Side-chain swaps in a minibinder against a bacterial phosphoribohydrolase

The target is a bacterial cytokinin riboside 5'-monophosphate phosphoribohydrolase: MLKNSIQFLCIYSGSADHIKPAYLEAAYQTGQILAQSGITLVYGGGKTGLMGAVAEGALKAGGKVIGVVPEHLNKPSLIHDGLSQLIITPDMHTRKAEMSRLANAFISLPGGFGTMEEFFETLTWAQIGLHQKPIGLLNTSGYYSPLLRWISHALQEGFIYPEHMDLFVEDEDPQKLILKLTQFKIPHNLNRWVER

The starting design is a 92-residue helical minibinder: GEEELKREFRKYHKALKDIVNSAGEMDPAEATRRFESIAEAFQRELAAARRAGVPGAEELARYFDDRVAILRRALADMLRLIEYRRELRRHH

Here is the predicted structure of the unmutated complex.
């Protein structure tokens, strides 16, 4: 039985088309697992790269998929054809706000600056207590291992605190990552953050 | 003293977070007014504490300002989304 009731899970991911098959395969598998677990996928609505792969995995497995798309990208050529629901927002900032509002949990798949911005914004919101939702980082093929080392370095240098390390979970395996999200607990002693 | 400031910090911070989390239930102008009123009230208290030399007041003021900046942006994004949806409904 799942400890956290996750009904909607937001995926942040890269949009690049020419990436290694292993990244696409893990994204697809993530979508499959979400669908098989009865979890609705919330994502950027795109049909290419990892966005397309995760949506296809969920849809192929019979899951529901919500795309959240800013008005200037609301074009049939860019939007996945099979979405269960399409939500249009005014811009990219409101797209992120809506995705966050809908979701009970988050996973960042491999990606570039945009994905990292989304991950750290969500993490910062948890840090200040704006939400208590589980945050996951899918470390496919070690893609995020350099980032995790940088985070550890920031901890060593005193820019982040030990309880910050408990604000998110990571795994290379999508199934194990989702399990960690369902077992996620809000870190204790976040009051220190407020005082600093 | 410092412990009172920390208790007030948590109270004000919670009040601001509550406005952000309940923005969908508020008039946008009212939400903005309340947010800024609450933020400014504690910023004034922190400024007074800094002038009085209260231990920790300087650091707490910086933390509060950082939190306000994050929360203000989150509120603005949510209110813009709400207004956008109201605009759509008026044209349907």
């Amino acid at each position: 039985m799942l400890k956290n009731s996750i009904q909607f899970l937001c995926i942040y991911s890269g949009s690049a088309d020419h990436i290694k098959p292993a990244y696409l395969e893990a994204a697809y598998q993530t979508g499959q697992i979400l669908a098989q677990s009865g979890i609705t996928l919330v994502y950027g609505g795109g049909k290419t790269g990892l966005m397309g792969a995760v949506a296809e995995g969920a849809l192929k497995a019979g899951g529901k998929v919500i795309g959240v798309v800013p008005e200037h990208l609301n074009k049939p050529s860019l939007i996945h054809d099979g979405l269960s629901q399409l939500i249009i927002t005014p811009d990219m900032h409101t797209r992120k706000a809506e995705m966050s509002r809908l979701a009970n949990a988050f996973i960042s798949l491999p990606g570039g600056f945009g994905t990292m911005e989304e991950f750290f914004e969500t993490l910062t919101w948890a840090q200040i207590g704006l939400h208590q939702k589980p945050i996951g980082l899918l470390n496919t093929s070690g893609y995020y291992s350099p980032l995790l080392r940088w985070i550890s370095h920031a901890l060593q240098e005193g820019f982040i605190y030990p309880e910050h390390m408990d604000l998110f979970v990571e795994d290379e395996d999508p199934q194990k990552l989702i399990l960690k999200l369902t077992q996620f607990k809000i870190p204790h002693n976040l009051n220190r953050w407020v005082e600093r | 003293g410092e412990e009172e400031l920390k208790r007030e910090f948590r109270k004000y911070h919670k009040a601001l977070k509550d406005i952000v989390n309940s923005a969908g239930e508020m008039d946008p102008a009212e939400a903005t007014r309340r947010f800024e009123s609450i933020a400014e009230a504690f910023q004034r208290e922190l400024a007074a504490a800094r002038r009085a030399g209260v231990p920790g007041a300087e650091e707490l003021a910086r933390y509060f300002d950082d939190r306000v900046a994050i929360l203000r942006r989150a509120l603005a994004d949510m209110l813009r989304l709400i207004e956008y949806r109201r605009e759509l409904r008026r044209h349907h």

The binder's third helix lies along target residues 88 to 101, which mix small and charged side chains. Its first and third helices meet over the target's hydrophobic Ile128 and Leu130, and the first also reaches Val194 in the target's tail. Every structure and outcome here is a model's prediction, plausible but unverified by experiment. Each candidate is built on the working design, the best so far, and compared with it.

1. R67N+D77S changes two residues on the third helix: Arg67 touches target Ile128, and Asp77 touches target His93. The pair is computed to be favorable and becomes the working design. Asn67 still meets Ile128, while Ser77 only grazes target His93, Thr94 and Ala97. Shedding charges that lack salt bridges may help, though either swap could be responsible.

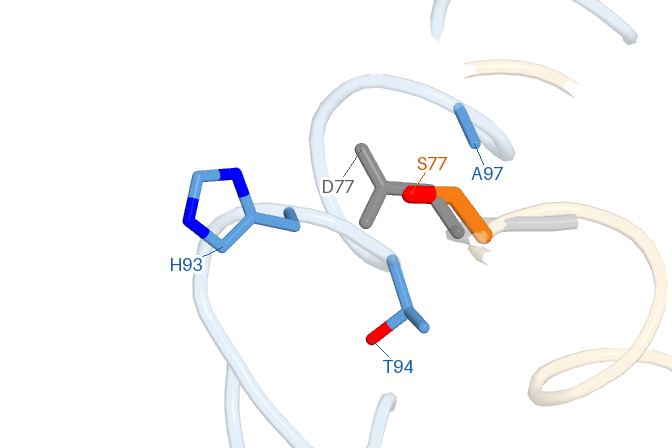
D77S beside target His93, Thr94 and Ala97, with the old side chain gray, the new one orange and target residues blue. The close-ups each come from a single predicted structure, whose polar contacts are dashed; the text follows the consensus of the predictions, so the two can differ.

2. In L71I+R85Q, the outgoing Leu71 rests on target Ile128 and Leu130, and Arg85 forms a salt bridge with target Glu98, close to target Arg101. The candidate scores below the working design and is dropped. Ile71 misses Leu130 and Gln85 hardly reaches Glu98, so both hydrophobic cover and an ion pair are lost.

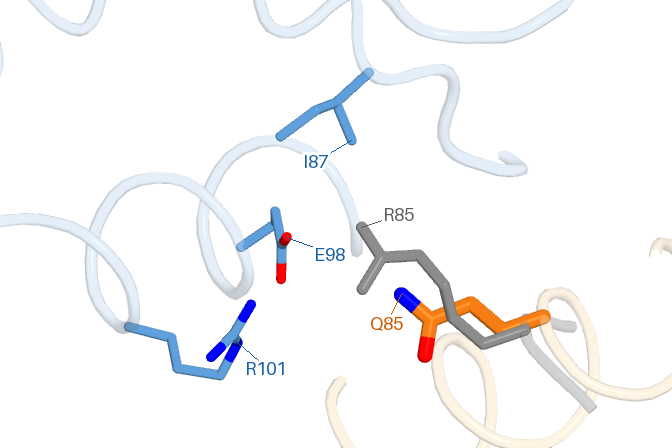
R85Q with target Ile87, Glu98 and Arg101.

3. H13F+R80Q replaces His13, on the first helix against target Ile128, and Arg80, which pairs with target Asp91 and touches target Thr94. The computed result is strongly unfavorable. The model cannot place this binder with confidence, so there are no contacts to show which swap is at fault.

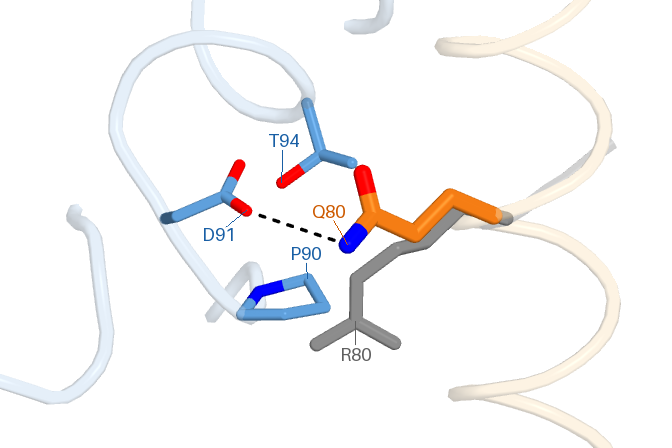
R80Q with target Pro90, Asp91 and Thr94.

4. A74P alters a third-helix alanine that just brushes target Leu130. It scores above the working design and is kept. Pro74 sits against target Trp125 and Leu130, and binder Ile70 gains target Thr124. Proline usually strains a helix, but here its ring seems to fill a hydrophobic space that alanine leaves open.

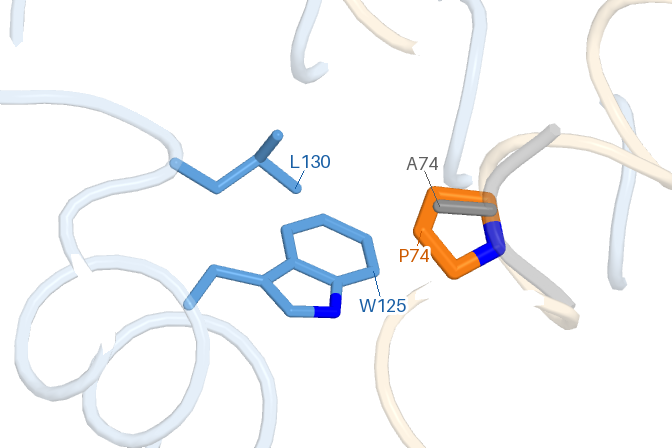
A74P with target Trp125 and Leu130.

5. Next comes R80K+Y84M. Arg80 bridges to target Asp91 and lies on target Pro90 and Thr94; Tyr84 covers target Glu71, Thr89 and Pro90. The pair is computed to be unfavorable and is set aside. Lys80 keeps the salt bridge but loses Pro90, and Met84 retains only Pro90, suggesting that broad, flat groups cover this surface better.

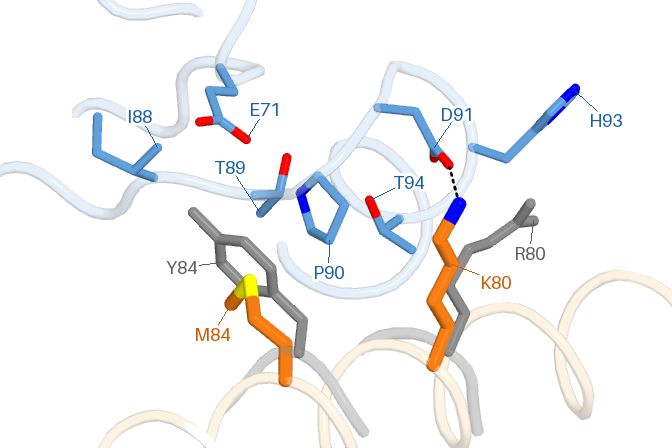
R80K+Y84M with target Glu71, Thr89, Pro90, Asp91 and Thr94.

6. K17F+N67L removes Lys17, which hydrogen-bonds to the backbone of target Ile128 and touches target Gly129 and Leu130, and Asn67, also on Ile128. This candidate scores far below the working design. Both new residues contact Ile128, but binder His13 and Ile70 lose it. The added bulk may crowd out those neighbors.

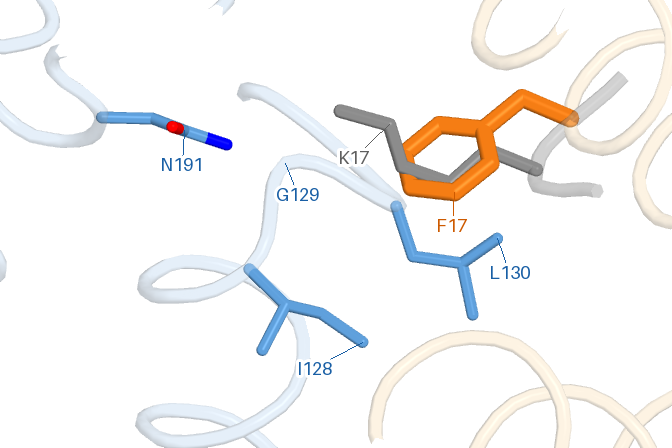
K17F with target Ile128, Gly129, Leu130 and Asn191.

7. R50I falls on the second helix, where Arg50 has no lasting contact with the target. The outcome is essentially level, and the arginine stays. Ile50 is just as uninvolved, as expected away from the interface.

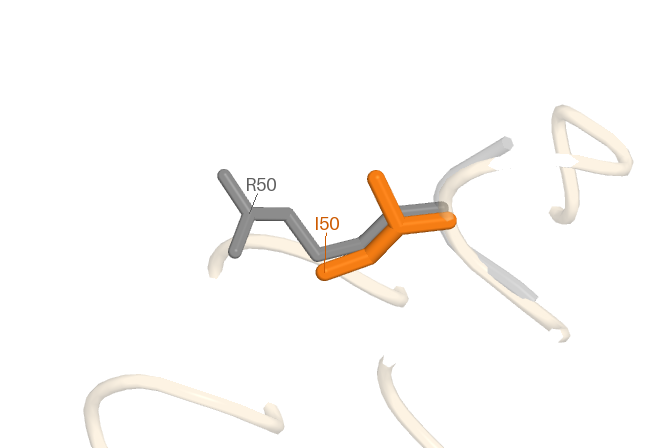
R50I, with no target residue near enough to draw.

8. With K6R+R85E, the residues replaced are Lys6, which skims target Trp193, Glu195 and Arg196, and Arg85, the partner of target Glu98. The combination is computed to be unfavorable. Arg6 gains a hydrogen bond to the Trp193 backbone but sits near the like-charged Arg196, while Glu85 disengages. Giving up the salt bridge is again a plausible cost.

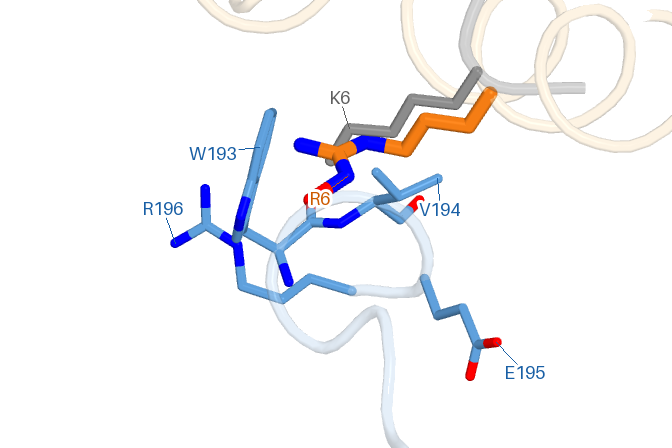
K6R with target Trp193, Val194, Glu195 and Arg196.

9. F9Y adds a hydroxyl to Phe9, a first-helix residue with no steady target contact at this stage. It scores below the working design and is discarded. Tyr9 touches target Val194 and binder Tyr63 gains target Asn191, so the contacts do not explain the decline.

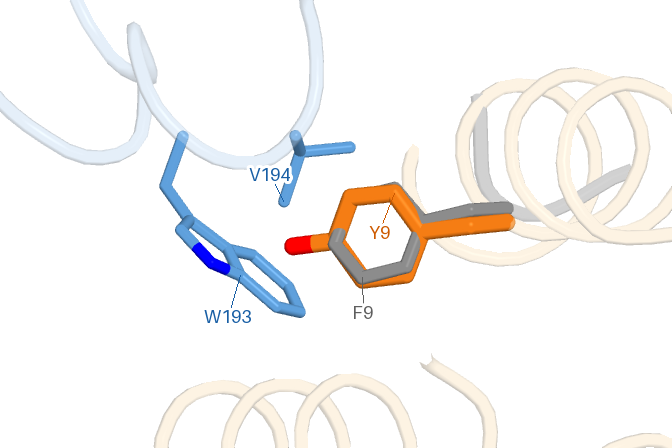
F9Y with target Trp193 and Val194.

10. K17I+L60A exchanges Lys17, bonded to the target Ile128 backbone and touching Gly129 and Leu130, and Leu60, a third-helix residue making no regular target contact. The pair is computed to be favorable and is carried forward. Ile17 rests on Leu130, and binder His13 takes over the bond to Ile128. Ala60 meets target Trp193, perhaps because its smaller size admits the indole. Binder Arg73 and Ser77 also engage target His93. The two swaps' shares cannot be separated.

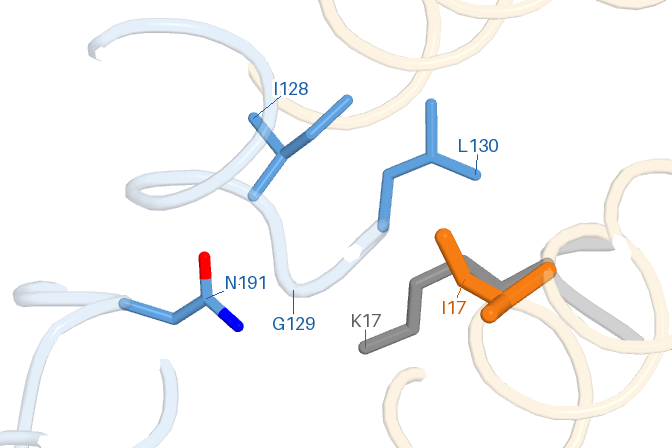
K17I with target Ile128, Gly129, Leu130 and Asn191.

11. I17D+L71Q changes two residues that touch target Leu130, with Leu71 also covering target Ile128. The candidate scores far below the working design. No reliable binding arrangement emerges, probably because charged and polar groups are costly to bury against this hydrophobic patch.

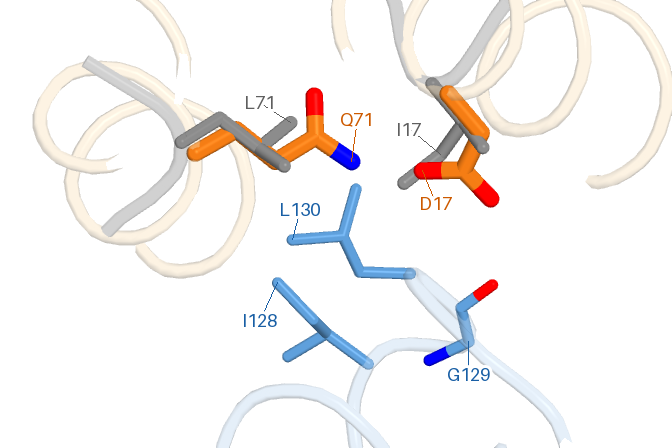
I17D+L71Q with target Ile128, Gly129 and Leu130.

12. In Y12H+N21Q, both on the first helix, Tyr12 has no steady partner and Asn21 hydrogen-bonds to the backbone of target Leu130. The computed effect is about neutral, and neither swap is kept. His12 stays uninvolved and Gln21 makes the same bond, so either amide appears to serve.

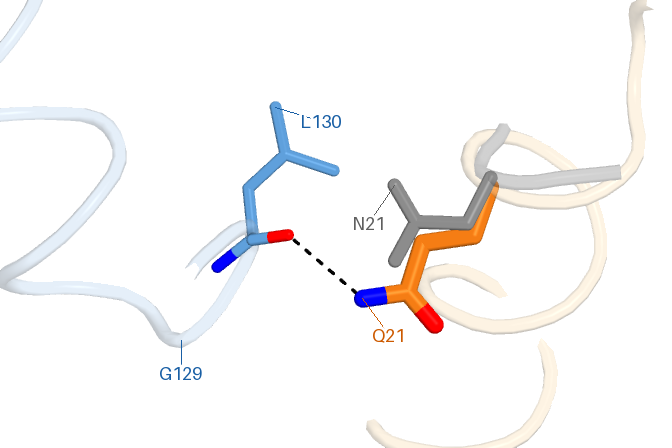
N21Q with target Gly129 and Leu130.

13. E59L+R73M takes two charges off the third helix, where Glu59 lies against target Trp193 and Arg73 against target His93. The result scores below the working design. Leu59 keeps its contact, but Met73 leaves His93 and binder Ser77 loses its hydrogen bond there. Arg73 may help seat this part of the helix.

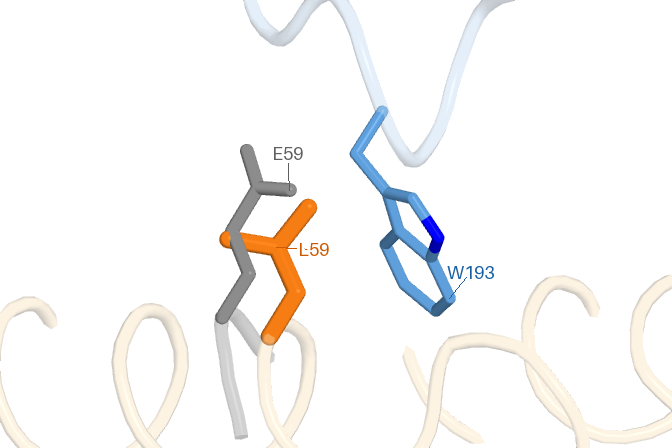
E59L with target Trp193.

14. A60L+S77D restores two starting residues, replacing Ala60, on target Trp193, and Ser77, which bonds to the target His93 backbone and touches Thr94. The reversal is computed to be unfavorable. Leu60 loses Trp193; Asp77 touches target His93, Thr94 and Ala97 but makes no hydrogen bond, and binder Arg73 loses His93. Small side chains seem to allow a better fit, consistent with candidates 1 and 10.

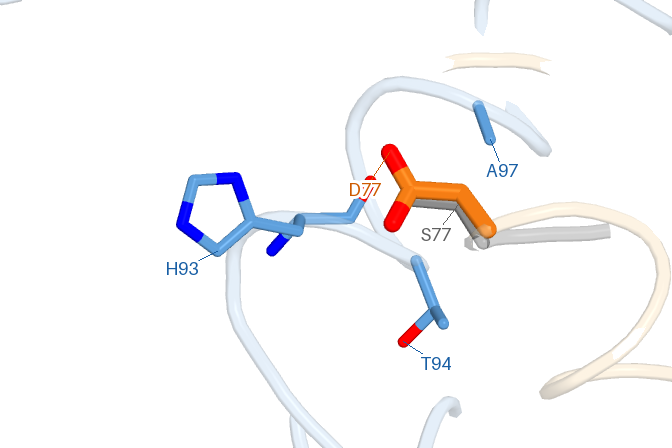
S77D with target His93, Thr94 and Ala97.

15. R10K shortens Arg10, which touches target Val194, bonds to its backbone and pairs with target Glu195. It scores about even with the working design, which stands. Lys10 keeps only the Val194 packing, so those polar contacts apparently add little.

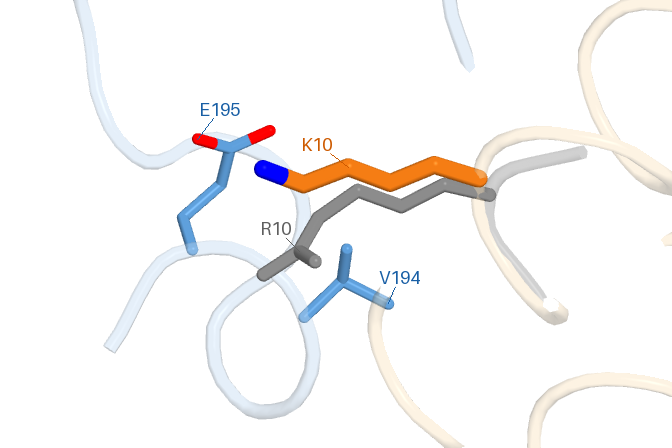
R10K with target Val194 and Glu195.

16. P74V+Y84D replaces Pro74, on target Trp125 and Leu130, and Tyr84, which covers target Glu71, Thr89 and Pro90 and now hydrogen-bonds to Glu71. The pair is computed to be unfavorable. Val74 keeps both partners, although neighboring binder residues lose contacts, and Asp84 retains only Pro90. The missing ring and an acid near Glu71 are plausible costs, but valine may contribute.

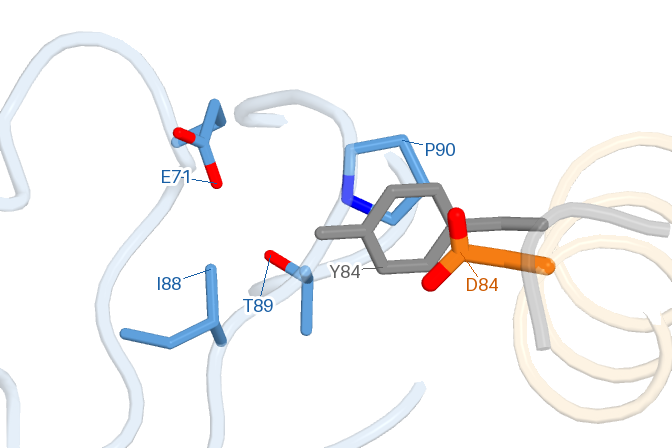
Y84D with target Glu71, Ile88, Thr89 and Pro90.

17. F9Y+L81N changes Phe9, now on target Trp193 and Val194, and Leu81, which spans target Thr89, Thr94 and Glu98. It scores below the working design. Tyr9 keeps its contacts, while Asn81 bonds to the Thr94 backbone but loses the other two partners. That thinner packing may matter, though F9Y was already unfavorable alone.

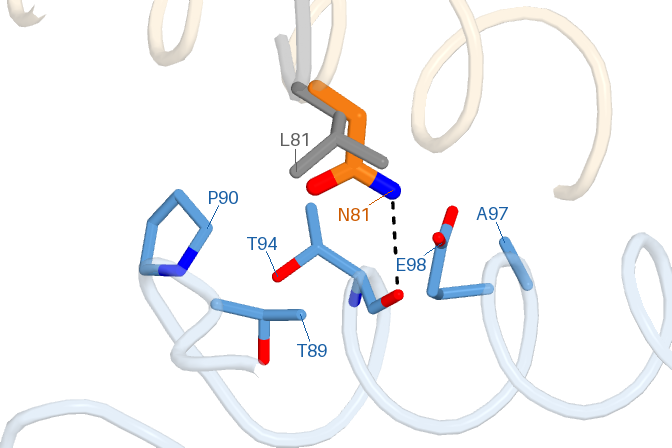
L81N with target Thr89, Pro90, Thr94, Ala97 and Glu98.

18. G56F puts a ring on a binder loop, where Gly56 only skims target Trp193. The computed outcome is roughly unchanged, so glycine remains. Phe56 contacts target Arg192 and Trp193, and new polar links form to Arg192, but binder Phe9 loses target Val194. Contacts around the tail seem to rearrange without net benefit.

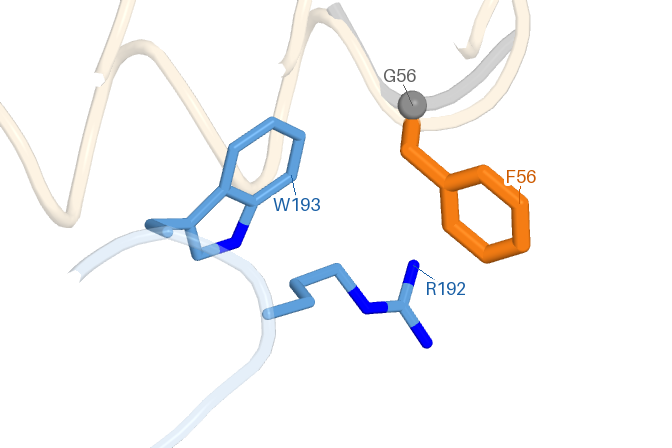
G56F with target Arg192 and Trp193.

The best design is candidate 10, which carries K17I+L60A+R67N+A74P+D77S and scores far above the start, with a confidently predicted interface: GEEELKREFRKYHKALIDIVNSAGEMDPAEATRRFESIAEAFQRELAAARRAGVPGAEEAARYFDDNVAILRRPLASMLRLIEYRRELRRHH

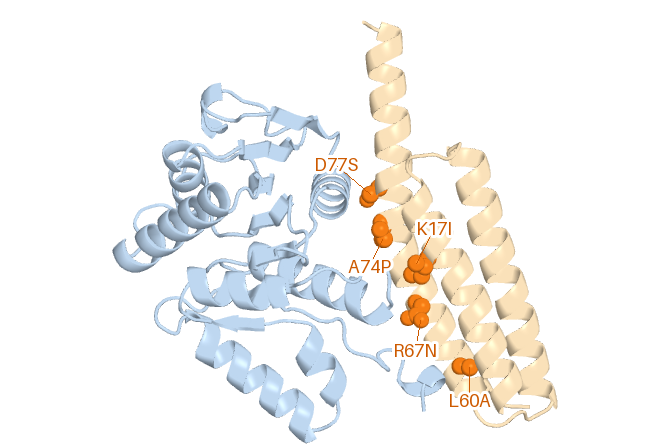
The whole final complex, with the target pale blue, the binder pale orange and side chains that differ from the start as orange spheres.

The predictions favor compact hydrophobic cover over target Trp125, Ile128 and Leu130, supplied by binder Ile17, Val20, Ile70, Leu71 and Pro74. Proline at 74 is the one gain traced to a single swap. Around this patch, binder His13 and an amide at 21 hydrogen-bond to the target backbone. Candidates that add bulk at 17 and 67, or polar groups at 17 and 71, fare very poorly.

Along target residues 89 to 101, the model prefers a small serine at binder position 77 with Arg73 beside it, broad side chains at Arg80 and Tyr84, a hydrophobic Leu81, and Arg85 to pair with target Glu98. Acids at 77, 84 and 85 look best avoided, although all this evidence comes from paired swaps. At the target's tail, the predictions favor a small residue at binder position 60 next to Trp193 and phenylalanine over tyrosine at 9, while extra contacts there bring no computed gain by themselves.